# Reshaping a nanobody against a Paraglaciecola acetyltransferase

A site that mixes greasy side chains, acidic groups and exposed backbone poses a chemical problem: a binder must cover the nonpolar surface without leaving buried polar groups unpartnered. The target here, ribosomal protein S18-alanine N-acetyltransferase from Paraglaciecola (possibly one domain of it), presented such a site to a nanobody.

Target sequence: MSLHFTPLTEENSQLGFQIHSNSQFKPWSRNVYDDCLTPPYFAYYLEFEDQFLGYFIGMKVVDEATLIDIAVDKKNRGQGAGRKLLEHFIESCRRDNIQKVWLEVRESNFAAIRLYESVGFNIVETRRDYYPAKVGTEDAYIMCLELRFYQP

Starting nanobody: QVQLQESGGGLVQAGGSLRLSCAASGTISRNSRMGWYRQAPGKERELVAGIYAGGTIKYADSVKGRFTISRDNAKNTVYLQMNSLKPEDTAVYYCAVKEVPRPGYGDDYYYWGQGTQVTVSS

Here is the predicted structure of the unmutated complex.
Amino acid sequence: MSLHFTPLTEENSQLGFQIHSNSQFKPWSRNVYDDCLTPPYFAYYLEFEDQFLGYFIGMKVVDEATLIDIAVDKKNRGQGAGRKLLEHFIESCRRDNIQKVWLEVRESNFAAIRLYESVGFNIVETRRDYYPAKVGTEDAYIMCLELRFYQP
Amino acid sequence: QVQLQESGGGLVQAGGSLRLSCAASGTISRNSRMGWYRQAPGKERELVAGIYAGGTIKYADSVKGRFTISRDNAKNTVYLQMNSLKPEDTAVYYCAVKEVPRPGYGDDYYYWGQGTQVTVSS
Repeated sequence: MSLHFTPLTEENSQLGFQIHSNSQFKPWSRNVYDDCLTPPYFAYYLEFEDQFLGYFIGMKVVDEATLIDIAVDKKNRGQGAGRKLLEHFIESCRRDNIQKVWLEVRESNFAAIRLYESVGFNIVETRRDYYPAKVGTEDAYIMCLELRFYQP
Repeated sequence: QVQLQESGGGLVQAGGSLRLSCAASGTISRNSRMGWYRQAPGKERELVAGIYAGGTIKYADSVKGRFTISRDNAKNTVYLQMNSLKPEDTAVYYCAVKEVPRPGYGDDYYYWGQGTQVTVSS
């Protein structure tokens, strides 16, 4: 496979920001996106044959980590890029001796939730009215992976 | 809602020391940065020091070696030990909590204190 992970930085952030903006109902500004690419955040993008497929942004604090954002370009969805991104994030956390990984996800994002469960994440909390939506709000699931249970 | 209570400012002679404290009421995330900004008259507010729960620390160049930031995660309290104070350190010092921005939630992720005056006389 010629899949390649590259550090996502302020200098190469344009395509990642475009994907972020197209994926979110109420996106971050460019300045906020770029700030999330500097320490203590860590971020990578996935490319295949010079095609930018998607990215993740994470943060590690003590022995826990958060998957802050993960997105795949709409044109490249359904081909396993999201799983590759997630696995890379988790392996980085394992190398740094992280014990738990956290994330937040819209309850309606069934595909993402199934992906997270497939690697060992569990729903541990529901937060009502957490996300803005076109009509009203939407609840979020808080999910956690204990890395001793990780299933690659 | 997070509210920030600052203390420890005041008047001190050059070469002296002060210790600022700031306690957060309410819940802050495990990923938040607590820290201090300052604003002197006629100048822009600038970061002085910040600290994450995991111990990652950032200092402005102008205070490195003189100021030390620390954090008590159990108390949601941040401290700034200011040594070898100079007249140039005179400013209003603001406690700040920088939360992790949430995708799909826009840019609203800072909480600010009311500020405490630090004055360093010659």

Every structure and binding effect described here was computed, not measured. Numbering runs sequentially along each chain and follows no antibody scheme. Each trial made one or more swaps in the baseline, the best design up to that point, and was compared with it.

## Trial 1: P103→A

The CDR3 swap P103→A was predicted to be helpful and entered the baseline. Proline had rested against the target's Q24, W28, I68 and D69, whereas alanine kept only W28 and D69. Nearby, the binder's G106 gained a backbone hydrogen bond to target W28, while its Y105 lost one to target K26. Removing the rigid ring may have let the loop settle more comfortably.

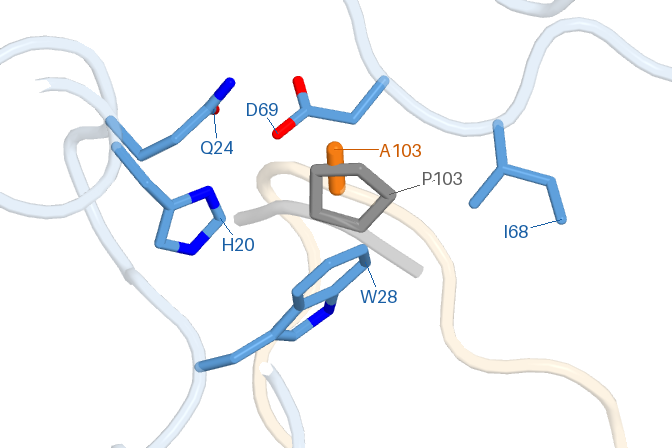
P103→A among target H20, Q24, W28, I68 and D69, with the old side chain gray, the new one orange and target residues blue. Dashes in these pictures mark polar contacts in a single prediction; the text counts only contacts that most of the models share.

## Trial 2: G104→D

With G104→D in CDR3, predicted affinity was lower, so glycine stayed. Aspartate preserved the backbone hydrogen bond to target Q24, added hydrogen bonds to the backbone of target F25 and K26, and formed a salt bridge with target R106. However, binder G106 lost its bond to target W28. New polar contacts do not always repay the cost of stripping water from a charge, which may have been the case here.

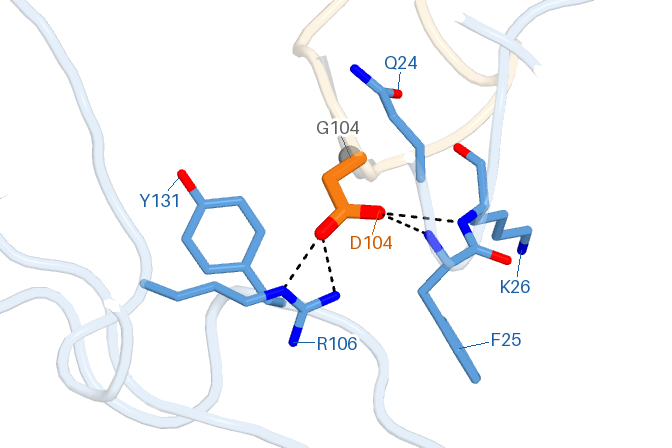
G104→D beside target Q24, F25, K26, R106 and Y131.

## Trial 3: R30→I

R30→I in CDR1 was predicted to be very harmful and was dropped. Arginine had formed a salt bridge with target E64, while isoleucine lay against target V61 instead. The binder's R102 also lost its hydrogen bond to target Y130. A nonpolar contact was apparently a poor substitute for charge pairing at this acidic patch.

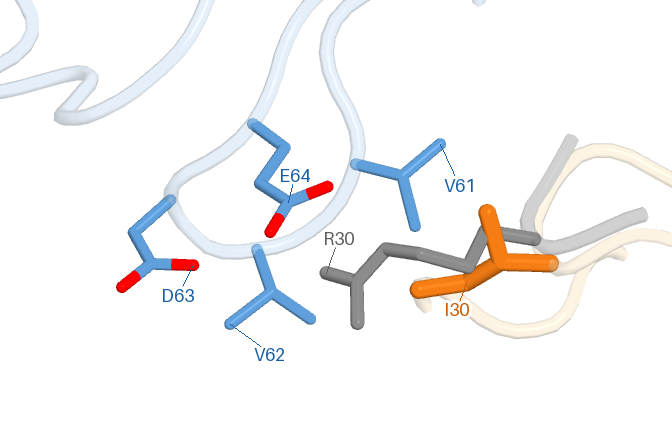
R30→I near target V61, V62, D63 and E64.

## Trial 4: Y52→F

The nanobody carrying Y52→F in CDR2 was predicted to bind far more weakly, and tyrosine was retained. Both rings sat against the target's P40 and M59. The swap removed only a hydroxyl group, and the contacts did not explain so large a penalty.

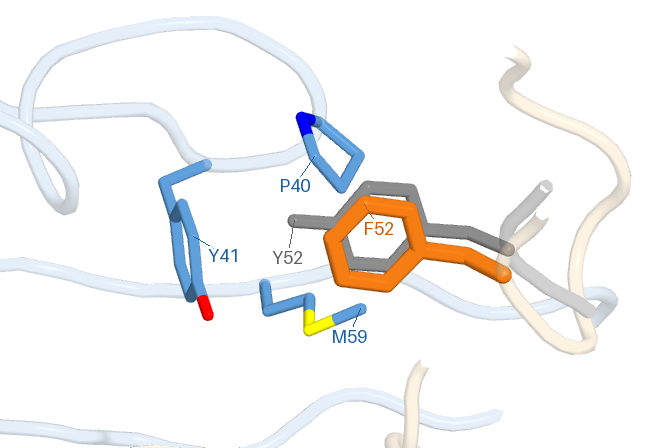
Y52→F with target P40, Y41 and M59.

## Trial 5: A53→L

Predicted affinity was higher after the CDR2 swap A53→L, which was carried forward. Alanine had only grazed target V61, but leucine was long enough to nestle against it. Binder K58 also gained a hydrogen bond to the backbone of target P39. The benefit plausibly came from covering a nonpolar side chain that had been almost out of reach.

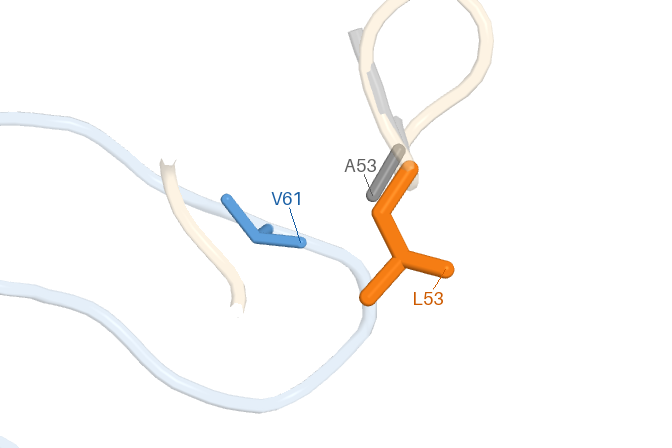
A53→L next to target V61.

## Trial 6: R30→Y, N31→K and D108→W

Together, R30→Y and N31→K in CDR1 and D108→W in CDR3 were predicted to be harmful, leaving the baseline unchanged. Tyrosine gave up arginine's salt bridges with target D63 and E64 for contacts with V61 and T66. Lysine exchanged a hydrogen bond to target T66 for a salt bridge with target E104. Tryptophan removed a like charge near target D35 and spread across V32, D35 and C36, but binder K98 lost its salt bridge there. The losses may have outweighed the gains, though no single swap could be blamed.

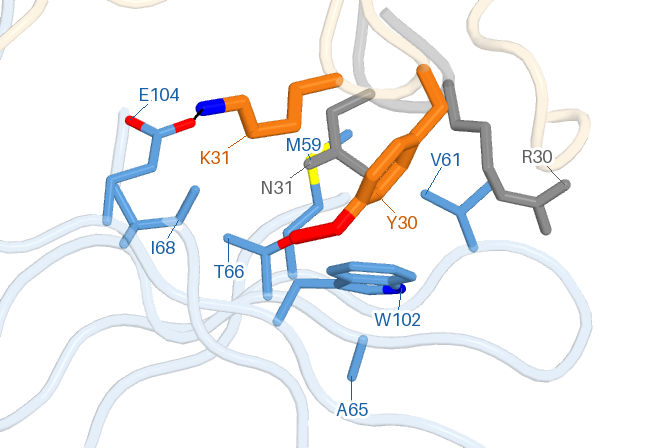
R30→Y and N31→K amid target residues including M59, V61, T66 and E104.

## Trial 7: K98→L, R102→E and Y105→T

The CDR3 swaps K98→L, R102→E and Y105→T gave much lower predicted affinity and were discarded. Leucine could not maintain the salt bridge with target D35. Glutamate lost arginine's hydrogen bonds to target W28 and Y130 and brought a negative charge close to target E104. Threonine still met target Y130, with Y131 replacing P132. Charge repulsion was a plausible contributor, but this trial did not isolate it.

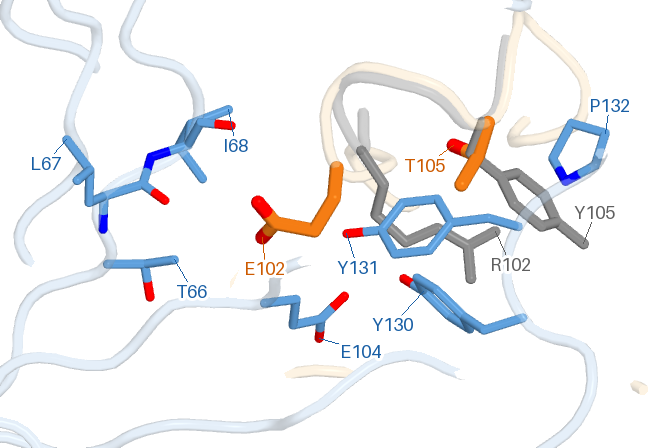
R102→E and Y105→T with target residues including E104, Y130, Y131 and P132.

## Trial 8: Y52→M

Y52→M was predicted to be strongly harmful and was not kept. Tyrosine had leaned on target P40, whereas methionine found no lasting partner. In the same CDR2 region, binder T56 and K58 let go of target P40 and P39, while CDR1 picked up contacts elsewhere. This suggested that tyrosine helped to position the nanobody in a way that a flexible chain could not.

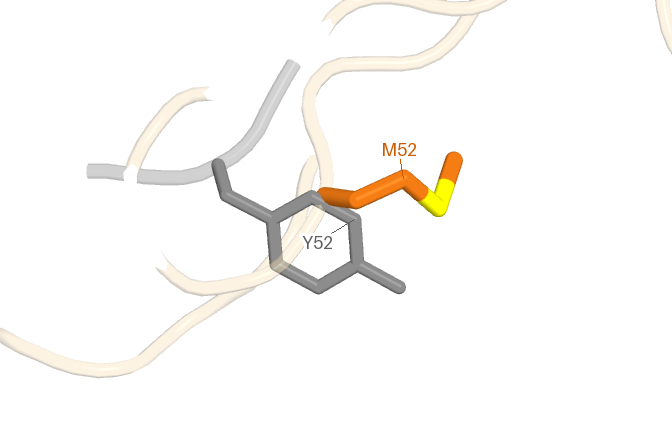
Y52→M, with the old binder laid onto the new pose and no target residue close enough to draw.

## Trial 9: I57→T, V100→A and D108→N

With I57→T in CDR2 and V100→A and D108→N in CDR3, the design was predicted to bind more tightly and became the baseline. Position 57 had no stable contact before or after. Valine had touched target Y41 and I68, while alanine merely brushed Y41. Asparagine had less contact with target V32 than aspartate, but removed the negative charge beside target D35. Relief of that repulsion could explain a gain despite lighter contact, although the credit belonged to the swaps as a group.

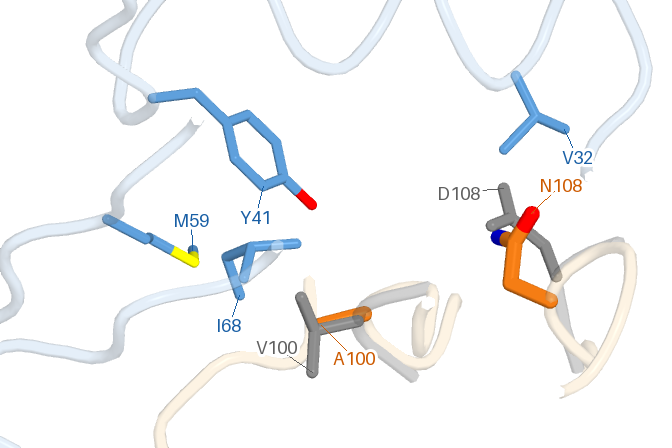
V100→A and D108→N near target V32, Y41, M59 and I68.

## Trial 10: K98→S

K98→S in CDR3 was predicted to be harmless, but offered no clear gain, so lysine remained. Serine lost the salt bridge with target D35 and made no steady contact of its own, while binder L53 reached target V62. That salt bridge seemed to contribute little overall, perhaps because water could satisfy the charges about as well.

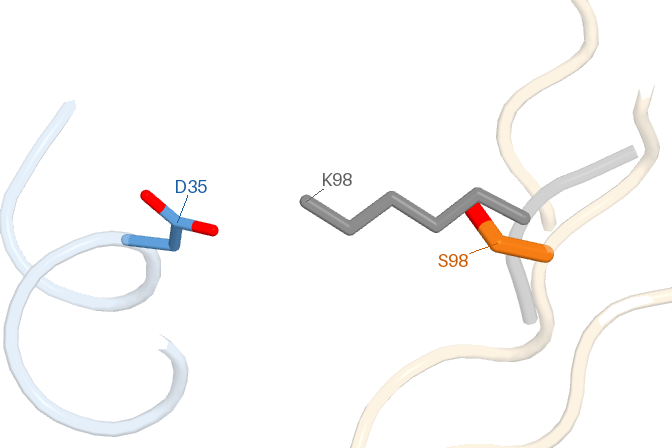
K98→S opposite target D35.

## Trial 11: G54→K

Predicted affinity was far lower with G54→K in CDR2, and the baseline stood. Glycine had scarcely met target V61 and V62. Lysine lay along both and formed a salt bridge with target D63, but binder L53 lost its contact with target V61, and binder R30 lost its hydrogen bond to that residue's backbone. The added side chain probably displaced neighbours whose contacts were worth more than its own.

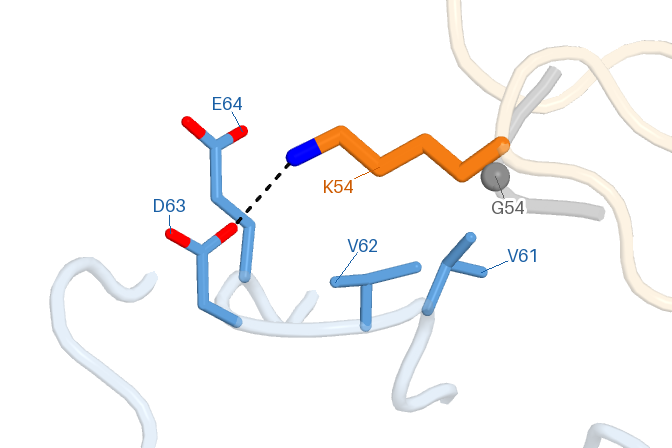
G54→K by target V61, V62, D63 and E64, with the old binder laid onto the new pose.

## Trial 12: Y52→V, K58→N and R102→Y

Combining Y52→V and K58→N in CDR2 with R102→Y in CDR3 was predicted to be very harmful, and none was adopted. In the baseline, tyrosine had covered target P40 and M59, lysine had hydrogen-bonded to target T38 and P39, and arginine to target W28 and Y130. The variant could not be placed reliably on the target, so its contacts offered no explanation. The outcome agreed with the earlier swaps of binder Y52 without singling that position out.

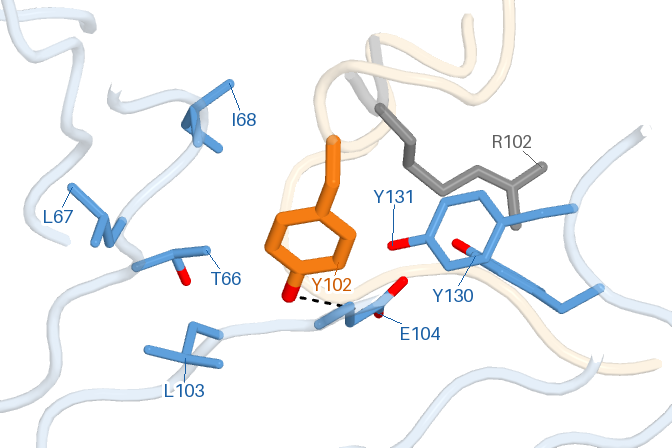
R102→Y with target residues including T66, I68, E104, Y130 and Y131.

## Trial 13: R30→L

After R30→L in CDR1, the nanobody was predicted to bind more weakly, so arginine stayed. Leucine touched target V61 but lost the hydrogen bond to its backbone and the salt bridge with target E64. As with isoleucine, hydrophobic contact seemed unable to replace what arginine's charged tip supplied.

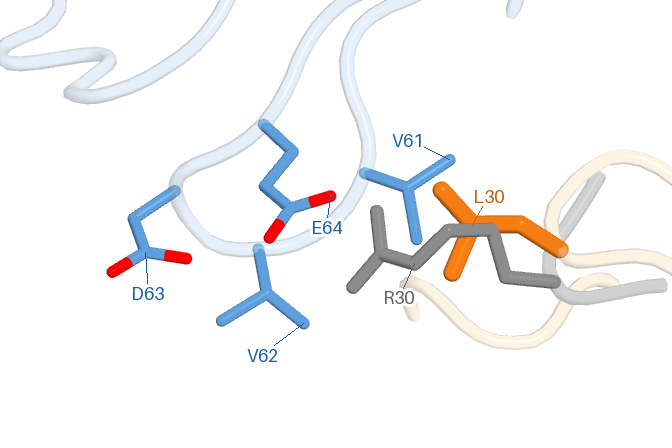
R30→L alongside target V61, V62, D63 and E64.

## Trial 14: T56→S, G106→F and N108→I

T56→S in CDR2, with G106→F and N108→I in CDR3, lowered predicted affinity, and the set was rejected. Serine surrendered most of threonine's contact with target P39 and P40. Phenylalanine rested against target K26 but lacked glycine's backbone hydrogen bond to it, and isoleucine made fuller contact with target V32. The added nonpolar surface apparently failed to offset the losses, though the individual effects could not be separated.

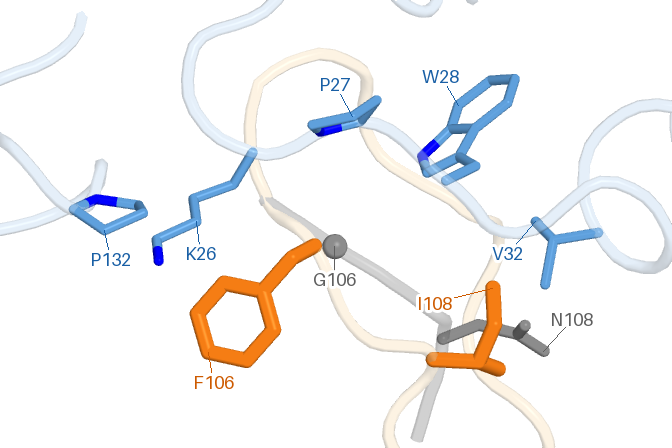
G106→F and N108→I with target K26, P27, W28, V32 and P132.

## Trial 15: G104→D

On the current baseline, G104→D left predicted affinity about the same and was not carried forward. Aspartate again kept glycine's bond to target Q24 and engaged target F25, K26, R106 and Y131, while binder A103 lost contact with target W28. The bond from binder G106 to target W28, lost in trial 2, was already absent from this baseline. That may be why the same swap now cost less.

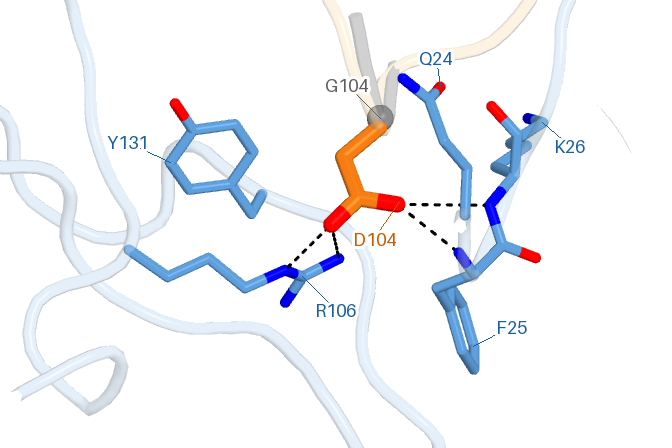
G104→D surrounded by target Q24, F25, K26, R106 and Y131.

## Trial 16: Y105→L

The CDR3 swap Y105→L was predicted to be essentially neutral, and the baseline kept tyrosine. Leucine held the contact with target Y130 and traded P132 for Y131. Binder R102 gained a salt bridge with target E104 but also approached the positive target R127. These changes may have roughly cancelled, and an aromatic ring did not appear essential here.

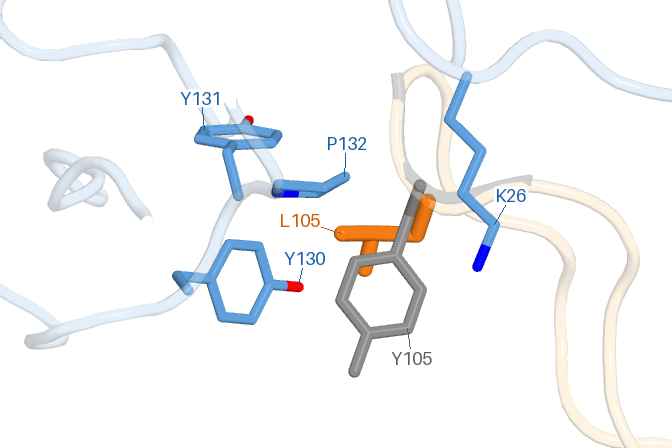
Y105→L near target K26, Y130, Y131 and P132.

## The resulting design

The best design carried A53→L, I57→T, V100→A, P103→A and D108→N. It was predicted to bind far more tightly than the starting nanobody, and its interface was modelled with confidence.

Final nanobody: QVQLQESGGGLVQAGGSLRLSCAASGTISRNSRMGWYRQAPGKERELVAGIYLGGTTKYADSVKGRFTISRDNAKNTVYLQMNSLKPEDTAVYYCAVKEAPRAGYGDNYYYWGQGTQVTVSS

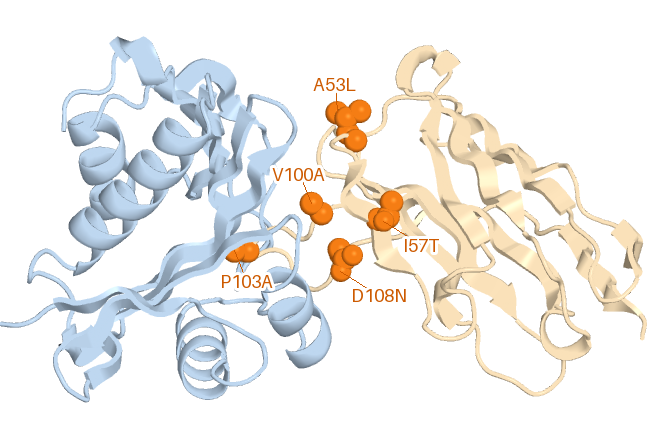
The whole final complex, with the target pale blue, the binder pale orange and side chains that differ from the start as orange spheres.

## What this target wants from a binder

In CDR1 and CDR2, the predictions favored arginine at binder position 30 to pair with target E64, tyrosine at 52 against target P40 and M59, and leucine at 53 to cover target V61. They disfavored aliphatic replacements at 30, even the conservative phenylalanine at 52, and a long lysine in place of glycine at 54.

In CDR3, they favored a small alanine over proline at 103, beside target W28. Binder G104 and G106 supplied backbone hydrogen bonds to target Q24 and K26, and aspartate at 104 brought no predicted benefit. Evidence from combined swaps alone supported keeping binder R102 against target Y130 and using a neutral asparagine at 108, which suggested avoiding negative charges near target E104 and D35. Binder N31, P101 and D107 also lined the interface but were never tested individually, while position 98 tolerated serine and 105 tolerated leucine.

Overall, the predictions favored modest adjustments that preserved the anchors at binder positions 30 and 52. An added salt bridge was not enough by itself to raise predicted affinity.